A single aspartate, set in a loop between two strands, was the only acidic residue in a site otherwise made largely of nonpolar and uncharged polar side chains. It belonged to the target, a DUF4907 domain-containing protein from Bacteroidota, and the binder was a nanobody. All structures and effects on binding described here came from computational prediction, and none was measured.

Target sequence: MKQYILVLLLSSFFLTSMSQESEVVEAIEYKMVVKLDIRTETFKADTGWGYNIFLDGQQYIHQDIIPSVPEHYGFKSEEDAAKTAQFVANKIRRNIIPPSVTPQELDSLGVYEMKEK

Starting nanobody: QVQLVESGGGLVQAGGSLRLSCAASGFTVRIHSMHWYRQAPGKEREWVAAILIVGGTTHYADSVKGRFTISRDNAKNTVYLQMNSLKPEDTAVYYCNVKKLINVEGADDYWGQGTQVTVSS

Folding the sequences together gives this model.
Amino acid sequence: MKQYILVLLLSSFFLTSMSQESEVVEAIEYKMVVKLDIRTETFKADTGWGYNIFLDGQQYIHQDIIPSVPEHYGFKSEEDAAKTAQFVANKIRRNIIPPSVTPQELDSLGVYEMKEK
Amino acid sequence: QVQLVESGGGLVQAGGSLRLSCAASGFTVRIHSMHWYRQAPGKEREWVAAILIVGGTTHYADSVKGRFTISRDNAKNTVYLQMNSLKPEDTAVYYCNVKKLINVEGADDYWGQGTQVTVSS
Repeated sequence: MKQYILVLLLSSFFLTSMSQESEVVEAIEYKMVVKLDIRTETFKADTGWGYNIFLDGQQYIHQDIIPSVPEHYGFKSEEDAAKTAQFVANKIRRNIIPPSVTPQELDSLGVYEMKEK
Repeated sequence: QVQLVESGGGLVQAGGSLRLSCAASGFTVRIHSMHWYRQAPGKEREWVAAILIVGGTTHYADSVKGRFTISRDNAKNTVYLQMNSLKPEDTAVYYCNVKKLINVEGADDYWGQGTQVTVSS
């Protein structure tokens, strides 16, 4: 659900007359600061689970395999895909763009086991 | 297809003001980080300002802080650069830029053709 934050941008026009008193009419330009709607969804892909991320209803990310690792297959469960999607969405909320994840971050989420060093 | 069209440049005396516009098409400025860069003759292109996705957060190069303001109008799909207290060293071609994701690992840069700003002493 979108939330609107009304931001008042005040523009002032001063009309000064030495012979007449004029009422200054301020032009109020309302800039609505629309809170970003971030929605995630999971889906079943060929090799496992994936996720989509939508920003204000537009598809922003489509991820059908585990990102940033050498293996080319999806998440082993819907829960793992959902956890990763929320982690990525949180990076977007923090203005981290691209919202990249590292193998270490995936390991910490419990959605990917890093191989021995 | 992504297009960025800058306008509003011109010749202005030092201390003056200009407002640049960047009209965007092929994507929504609301959900993308938008930037202004500038390039003076014989110099490398330098970053000037950014407006980010969340909260309308803005950032500025030190050389323009307090004088320049980036903003956007989502209804018009347009980004602005209000430039006040202009100095001769602000003379440059100003470019609008967007970074669009290829995937979560990377992004492509898209640029406008630029608008000339000339500040005379």

Residues were numbered sequentially along each chain, without an antibody numbering scheme. In the starting model, the binder's CDR1 lay against target L36, L55, Q58 and the aspartate, D56. CDR2 reached target L36, R93, N95 and I97, while CDR3 covered target Y60, I61, P67, S68 and P98 to S100. Each mutant was made from the best design so far, the current lead, and compared with it.

The first mutant, L52H+G106Y, was predicted to bind better than the starting design. In CDR2, L52 had rested against target N95, and in CDR3, G106 had grazed target P98, yet neither replacement kept a steady contact. The pose shifted, with binder I53 losing its contact with target L36 and its backbone hydrogen bond to N95, and binder V54 leaving target R93. These losses did not explain the gain, and neither edit could be credited alone. Both were carried forward.

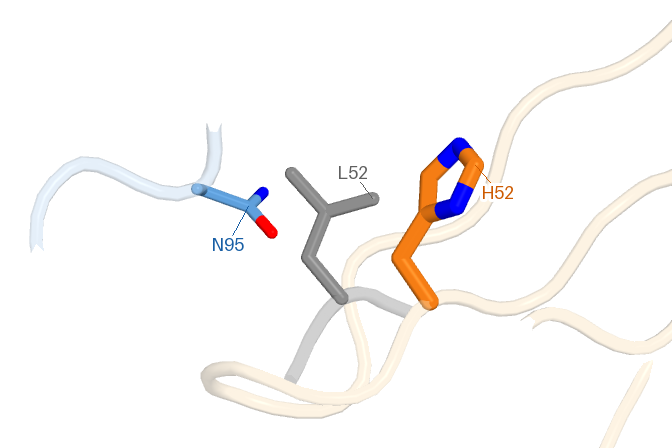
L52H near target N95, with the old side chain in gray, the new one in orange and target residues in blue. In every panel, a dashed line is a polar contact in that particular model; the description keeps to bonds found in a majority of the models.

I31P+T57L was predicted to bind far worse. In CDR1, I31 had touched target L55 and Q58, but proline reached only L55, and binder L101 also lost target P98. Leucine at CDR2 position 57 brushed target N95 much as threonine had. Proline's short ring and constrained backbone may have disturbed CDR1, although the two edits were not separated.

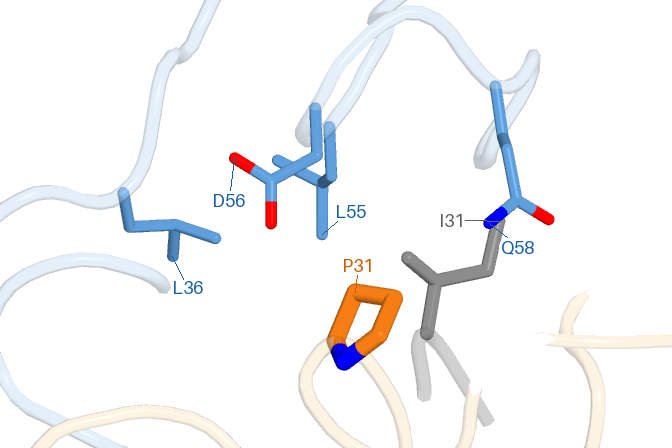
I31P with target L36, L55, D56 and Q58.

T57P alone improved predicted binding and became the current lead. The threonine's faint contact with target N95 disappeared, as did that of binder V54. With no new contact to account for the result, one possibility was that proline stiffened CDR2 in a useful shape.

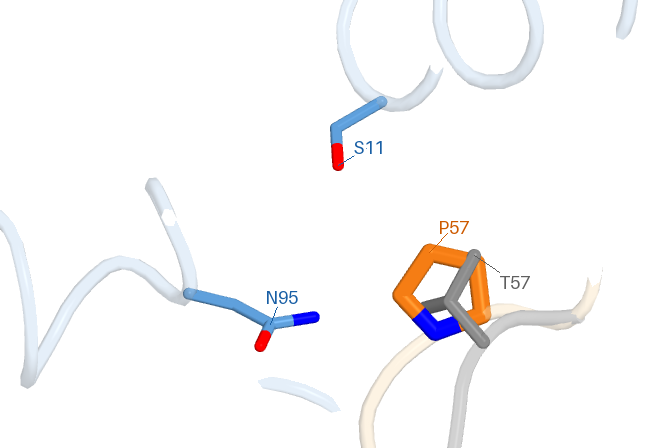
T57P with target S11 and N95, the old binder laid onto the new pose.

The CDR3 mutant Y106H+A107H was also predicted to bind better, and both histidines were kept. Neither position held a steady contact with the target before or after, so any benefit was presumably indirect, perhaps through the conformation of the loop.

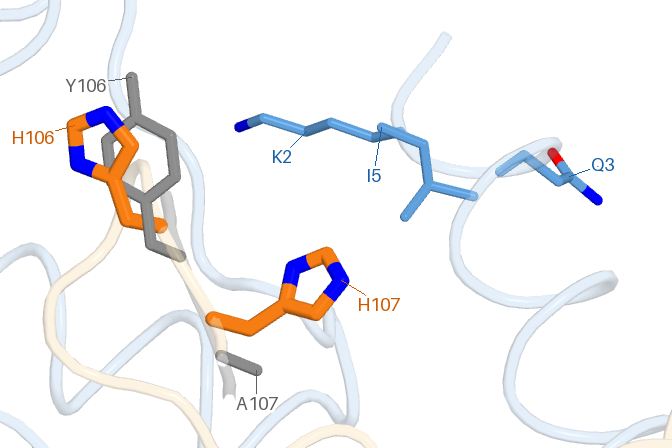
Y106H+A107H with target K2, Q3 and I5.

R30I+G56A brought a large drop in predicted binding. R30, in CDR1, had formed a salt bridge with target D56 and a hydrogen bond to the backbone of target K35. Isoleucine could make neither and leaned on target L36 instead. In CDR2, alanine met target N95 more fully than glycine had, and the shifted pose added backbone hydrogen bonds from binder T28 to target Q58 and binder G55 to target N95. These apparently did not offset losing the charged anchor, the flexible glycine or both.

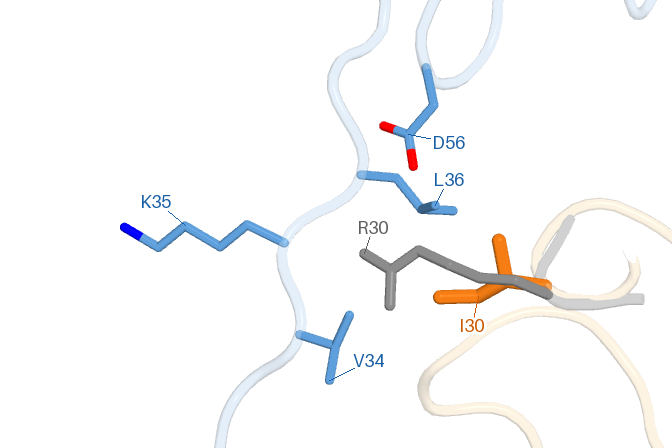
R30I with target V34, K35, L36 and D56.

V104Y, a single edit in CDR3, was predicted to bind far worse. The valine had nestled among target P67, V88 and P99 while its backbone hydrogen-bonded to target Q63. The mutant could not be placed on the target with confidence, which suggested that an aromatic ring was too bulky for this nonpolar hollow.

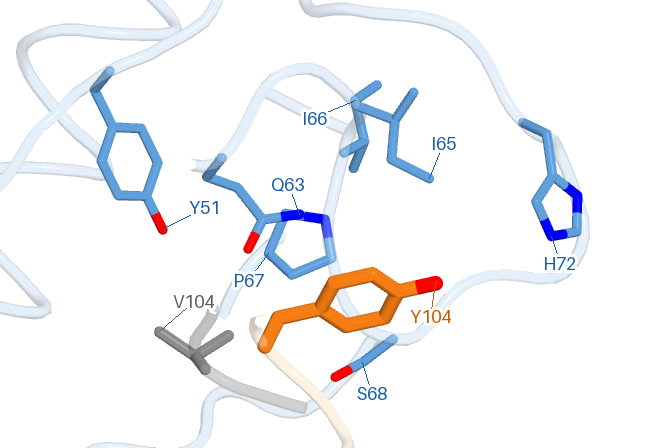
V104Y with target Y51, Q63, I65, I66, P67, S68 and H72.

T28F left predicted binding about the same and was not adopted. The CDR1 threonine had hydrogen-bonded to target Q58, whereas phenylalanine lay against that residue and bonded to it through the backbone. The pose moved, and binder G55 gained a backbone hydrogen bond to target N95. One way of engaging Q58 seemed to substitute for the other.

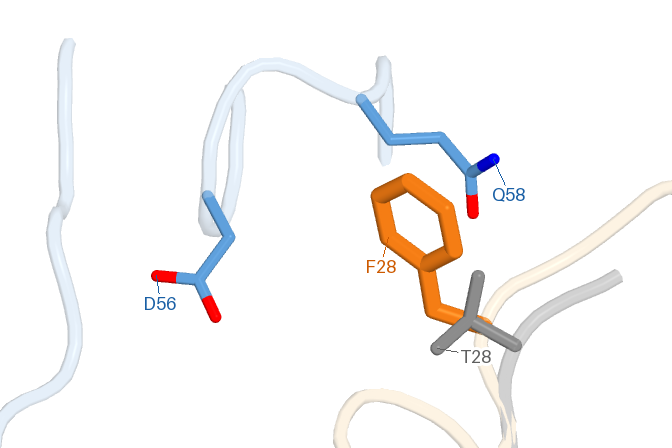
T28F with target D56 and Q58.

S33M+L101I was predicted to bind worse than the current lead. Methionine in CDR1 settled against target I97, which serine had only skimmed, and isoleucine in CDR3 retained the leucine's partners, target Y60, I61 and P98. The contacts offered no clear explanation, though the shift in pose might have reflected the longer methionine or the different branching of isoleucine.

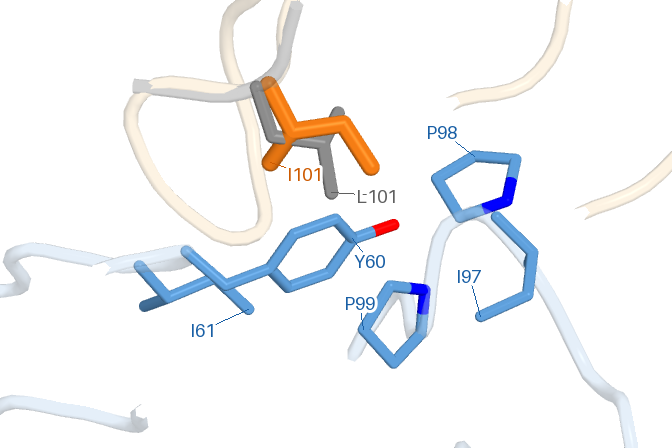
L101I with target Y60, I61, I97, P98 and P99.

For R30L+G56Y, predicted binding fell sharply, and no reliable pose emerged. Leucine could not supply the arginine's bonds to target D56 and K35, while tyrosine put a large ring where glycine had just reached target N95. As in R30I+G56A, the charge and the glycine were removed together, leaving their shares of the loss unresolved.

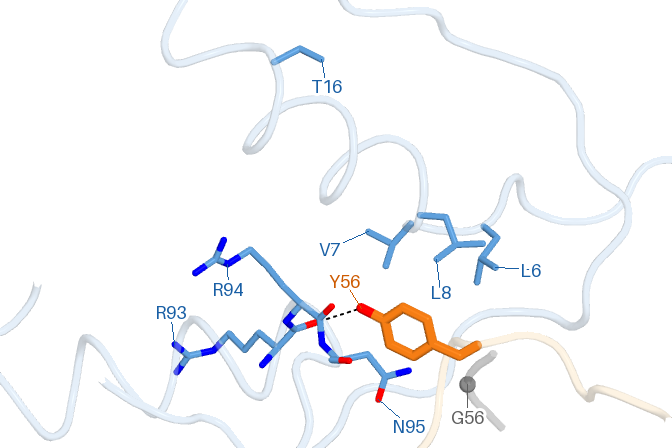
G56Y with target L6, V7, L8, T16, R93, R94 and N95.

I53A+E105M was likewise predicted to bind far worse, with no dependable placement on the target. In CDR2, I53 had made a nonpolar contact with target I97. In CDR3, E105 had lain along target P67 and hydrogen-bonded to the backbone of S68. Alanine offered less surface and methionine lacked the carboxylate, so either edit could have been responsible.

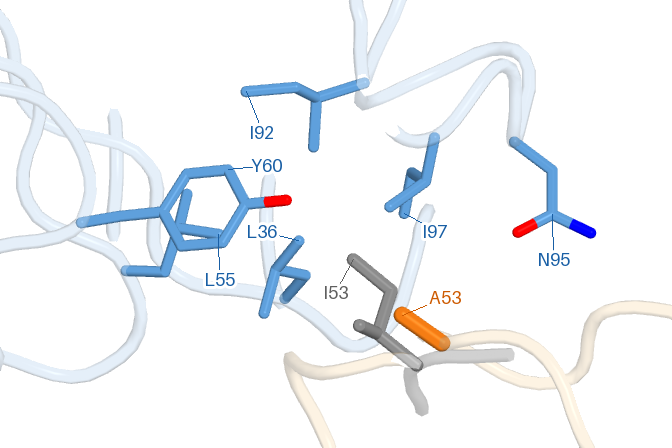
I53A with target L36, L55, Y60, I92, N95 and I97.

The paired CDR3 edits I102Y+V104L gave much weaker predicted binding. Position 102 kept its backbone-to-backbone hydrogen bond with target H62, and L104 kept the valine's contacts while also reaching target V101. The pose shifted nonetheless. The contacts did not explain the loss, although larger side chains might have displaced a closely fitted loop.

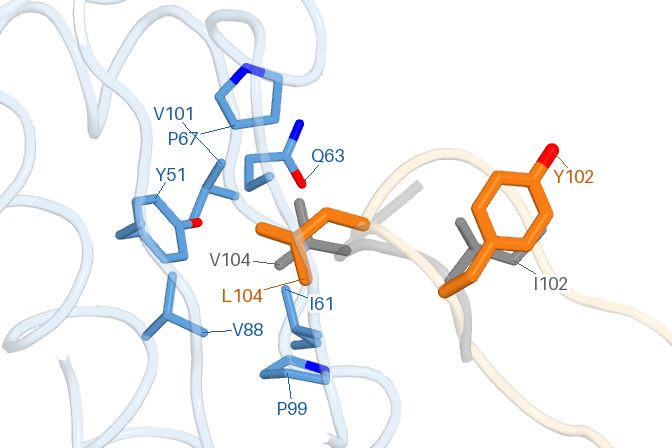
I102Y+V104L with target Y51, I61, Q63, P67, V88, P99 and V101.

I31Y+V104Q was predicted to bind far worse as well. Tyrosine extended the isoleucine's contacts to target L36 and D56, hydrogen-bonding to the latter. Glutamine remained near target P67 and V88, pressed against Q63, and traded nonpolar contact with P99 for a hydrogen bond to its backbone. The pose changed, and placing an amide in a nonpolar hollow, or crowding the D56 loop, may have cost more than the new bonds returned.

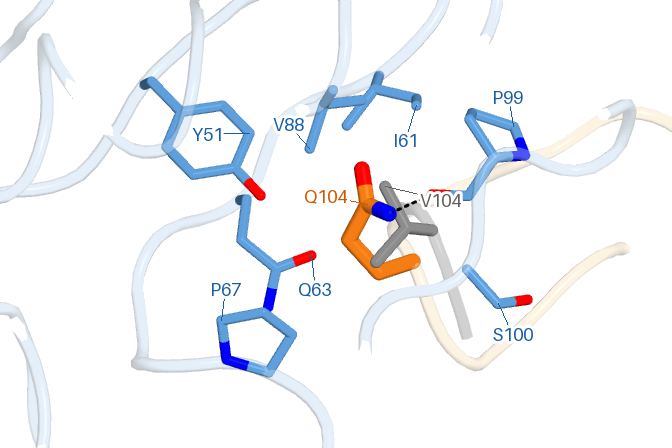
V104Q with target Y51, I61, Q63, P67, V88, P99 and S100.

With S33R+I53Y, the binder was predicted to bind worse. Arginine, like serine, scarcely reached target I97. Tyrosine preserved the isoleucine's contact with I97, added target L36 and I92, and hydrogen-bonded to the I92 backbone in a shifted pose. This broader contact did not account for the decline, which might have come from the ring's bulk or from an unpartnered charge near nonpolar I97.

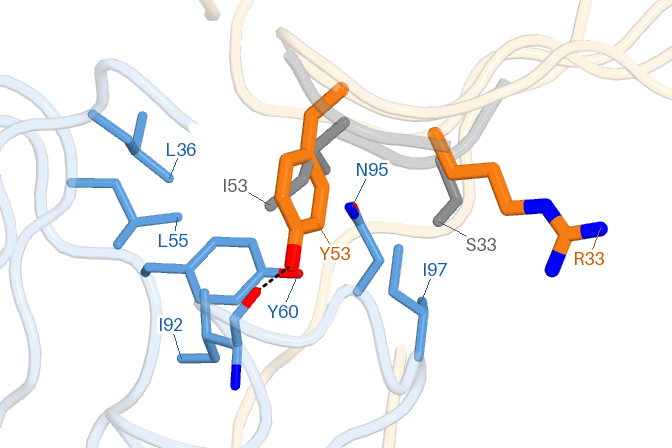
S33R+I53Y with target L36, L55, Y60, I92, N95 and I97.

The charge reversal R30D was predicted to bind worse. The salt bridge and the bond to the target K35 backbone were gone, and the new aspartate sat close to target D56, where repulsion would be expected. As the pose moved, binder T28 came against target Q58 and binder V54 lost target L36. This single edit supported a role for the positive charge. Its milder penalty also hinted that replacing binder G56 had contributed to the earlier paired losses.

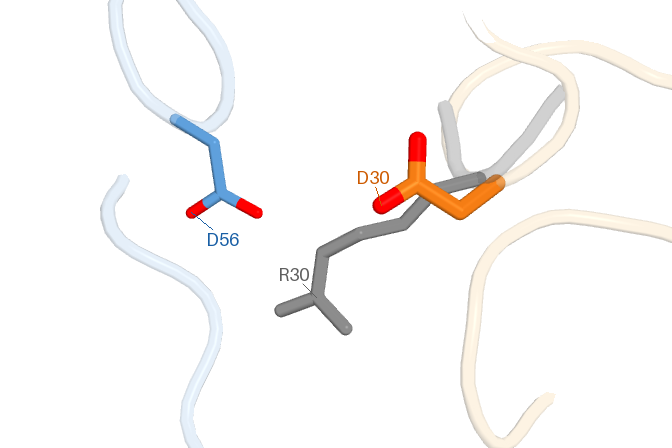
R30D with target D56, the old binder laid onto the new pose.

G55I+V104L was predicted to bind far worse and yielded no trustworthy pose. G55, in CDR2, had made no steady target contact, but a branched residue there could have strained the loop. Leucine again enlarged the side chain facing target P67, V88 and P99. Both mutants carrying V104L fared poorly, although each included another edit.

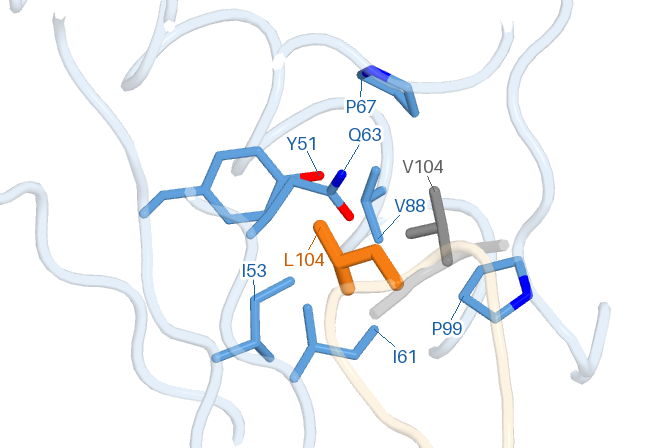
V104L with target Y51, I53, I61, Q63, P67, V88 and P99, the mutant laid onto the earlier design's pose.

R30K+S33A made little difference to predicted binding and was not carried forward. Lysine reproduced the arginine's salt bridge with target D56 and its bond to the K35 backbone, while alanine gave up the serine's marginal contact with target I97. In the shifted pose, binder H52 hydrogen-bonded to target N95, and binder R72 and N74 formed a salt bridge and a hydrogen bond, respectively, with target E29. The result was consistent with either basic side chain serving at position 30.

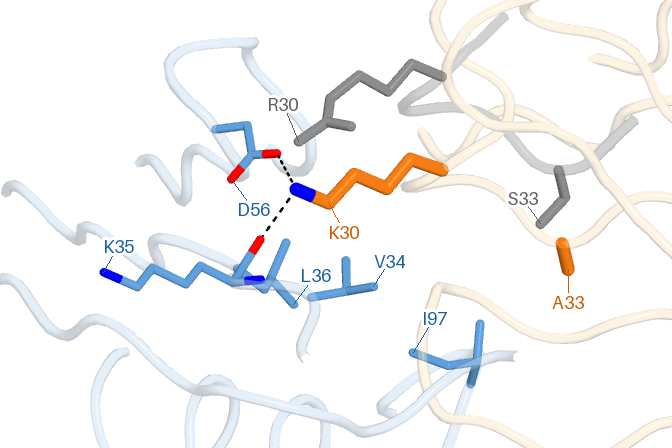
R30K+S33A with target V34, K35, L36, D56 and I97.

The best design overall was the lead established by Y106H+A107H, which differed from the start by L52H+T57P+G106H+A107H. It was predicted to bind far better than the starting nanobody, with moderate confidence in the modelled interface.

Final nanobody: QVQLVESGGGLVQAGGSLRLSCAASGFTVRIHSMHWYRQAPGKEREWVAAIHIVGGPTHYADSVKGRFTISRDNAKNTVYLQMNSLKPEDTAVYYCNVKKLINVEHHDDYWGQGTQVTVSS

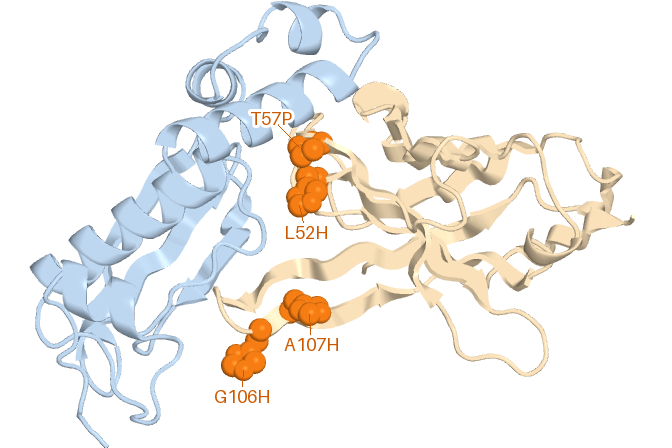
The whole final complex, with the target in pale blue, the binder in pale orange and side chains that differ from the start as orange spheres.

Against this target, the predictions favored preserving the contacting side chains and varying their neighbors, since none of the retained edits touched the target steadily. In CDR1, they favored arginine or lysine at position 30 opposite target D56, and isoleucine at 31 against target L55 and Q58, while position 28 accepted threonine or phenylalanine. In CDR2, the best design placed aliphatic I53 and V54 against target I97 and L36. In CDR3, it set L101 against target Y60, I61 and P98, bonded the backbone at 102 and 104 to target H62 and Q63, rested N103 on Q63, and directed E105 to the target S68 backbone. The small, nonpolar V104 was preferred among target P67, V88 and P99.

The clearest things to avoid were an acidic residue at binder position 30 and an aromatic ring at 104. Less certainly, because the edits came in pairs, the predictions disfavored leucine or glutamine at 104, long side chains at 33, and replacing binder I31, I53, G55 or G56. Additional contacts alone were a poor guide to better predicted binding.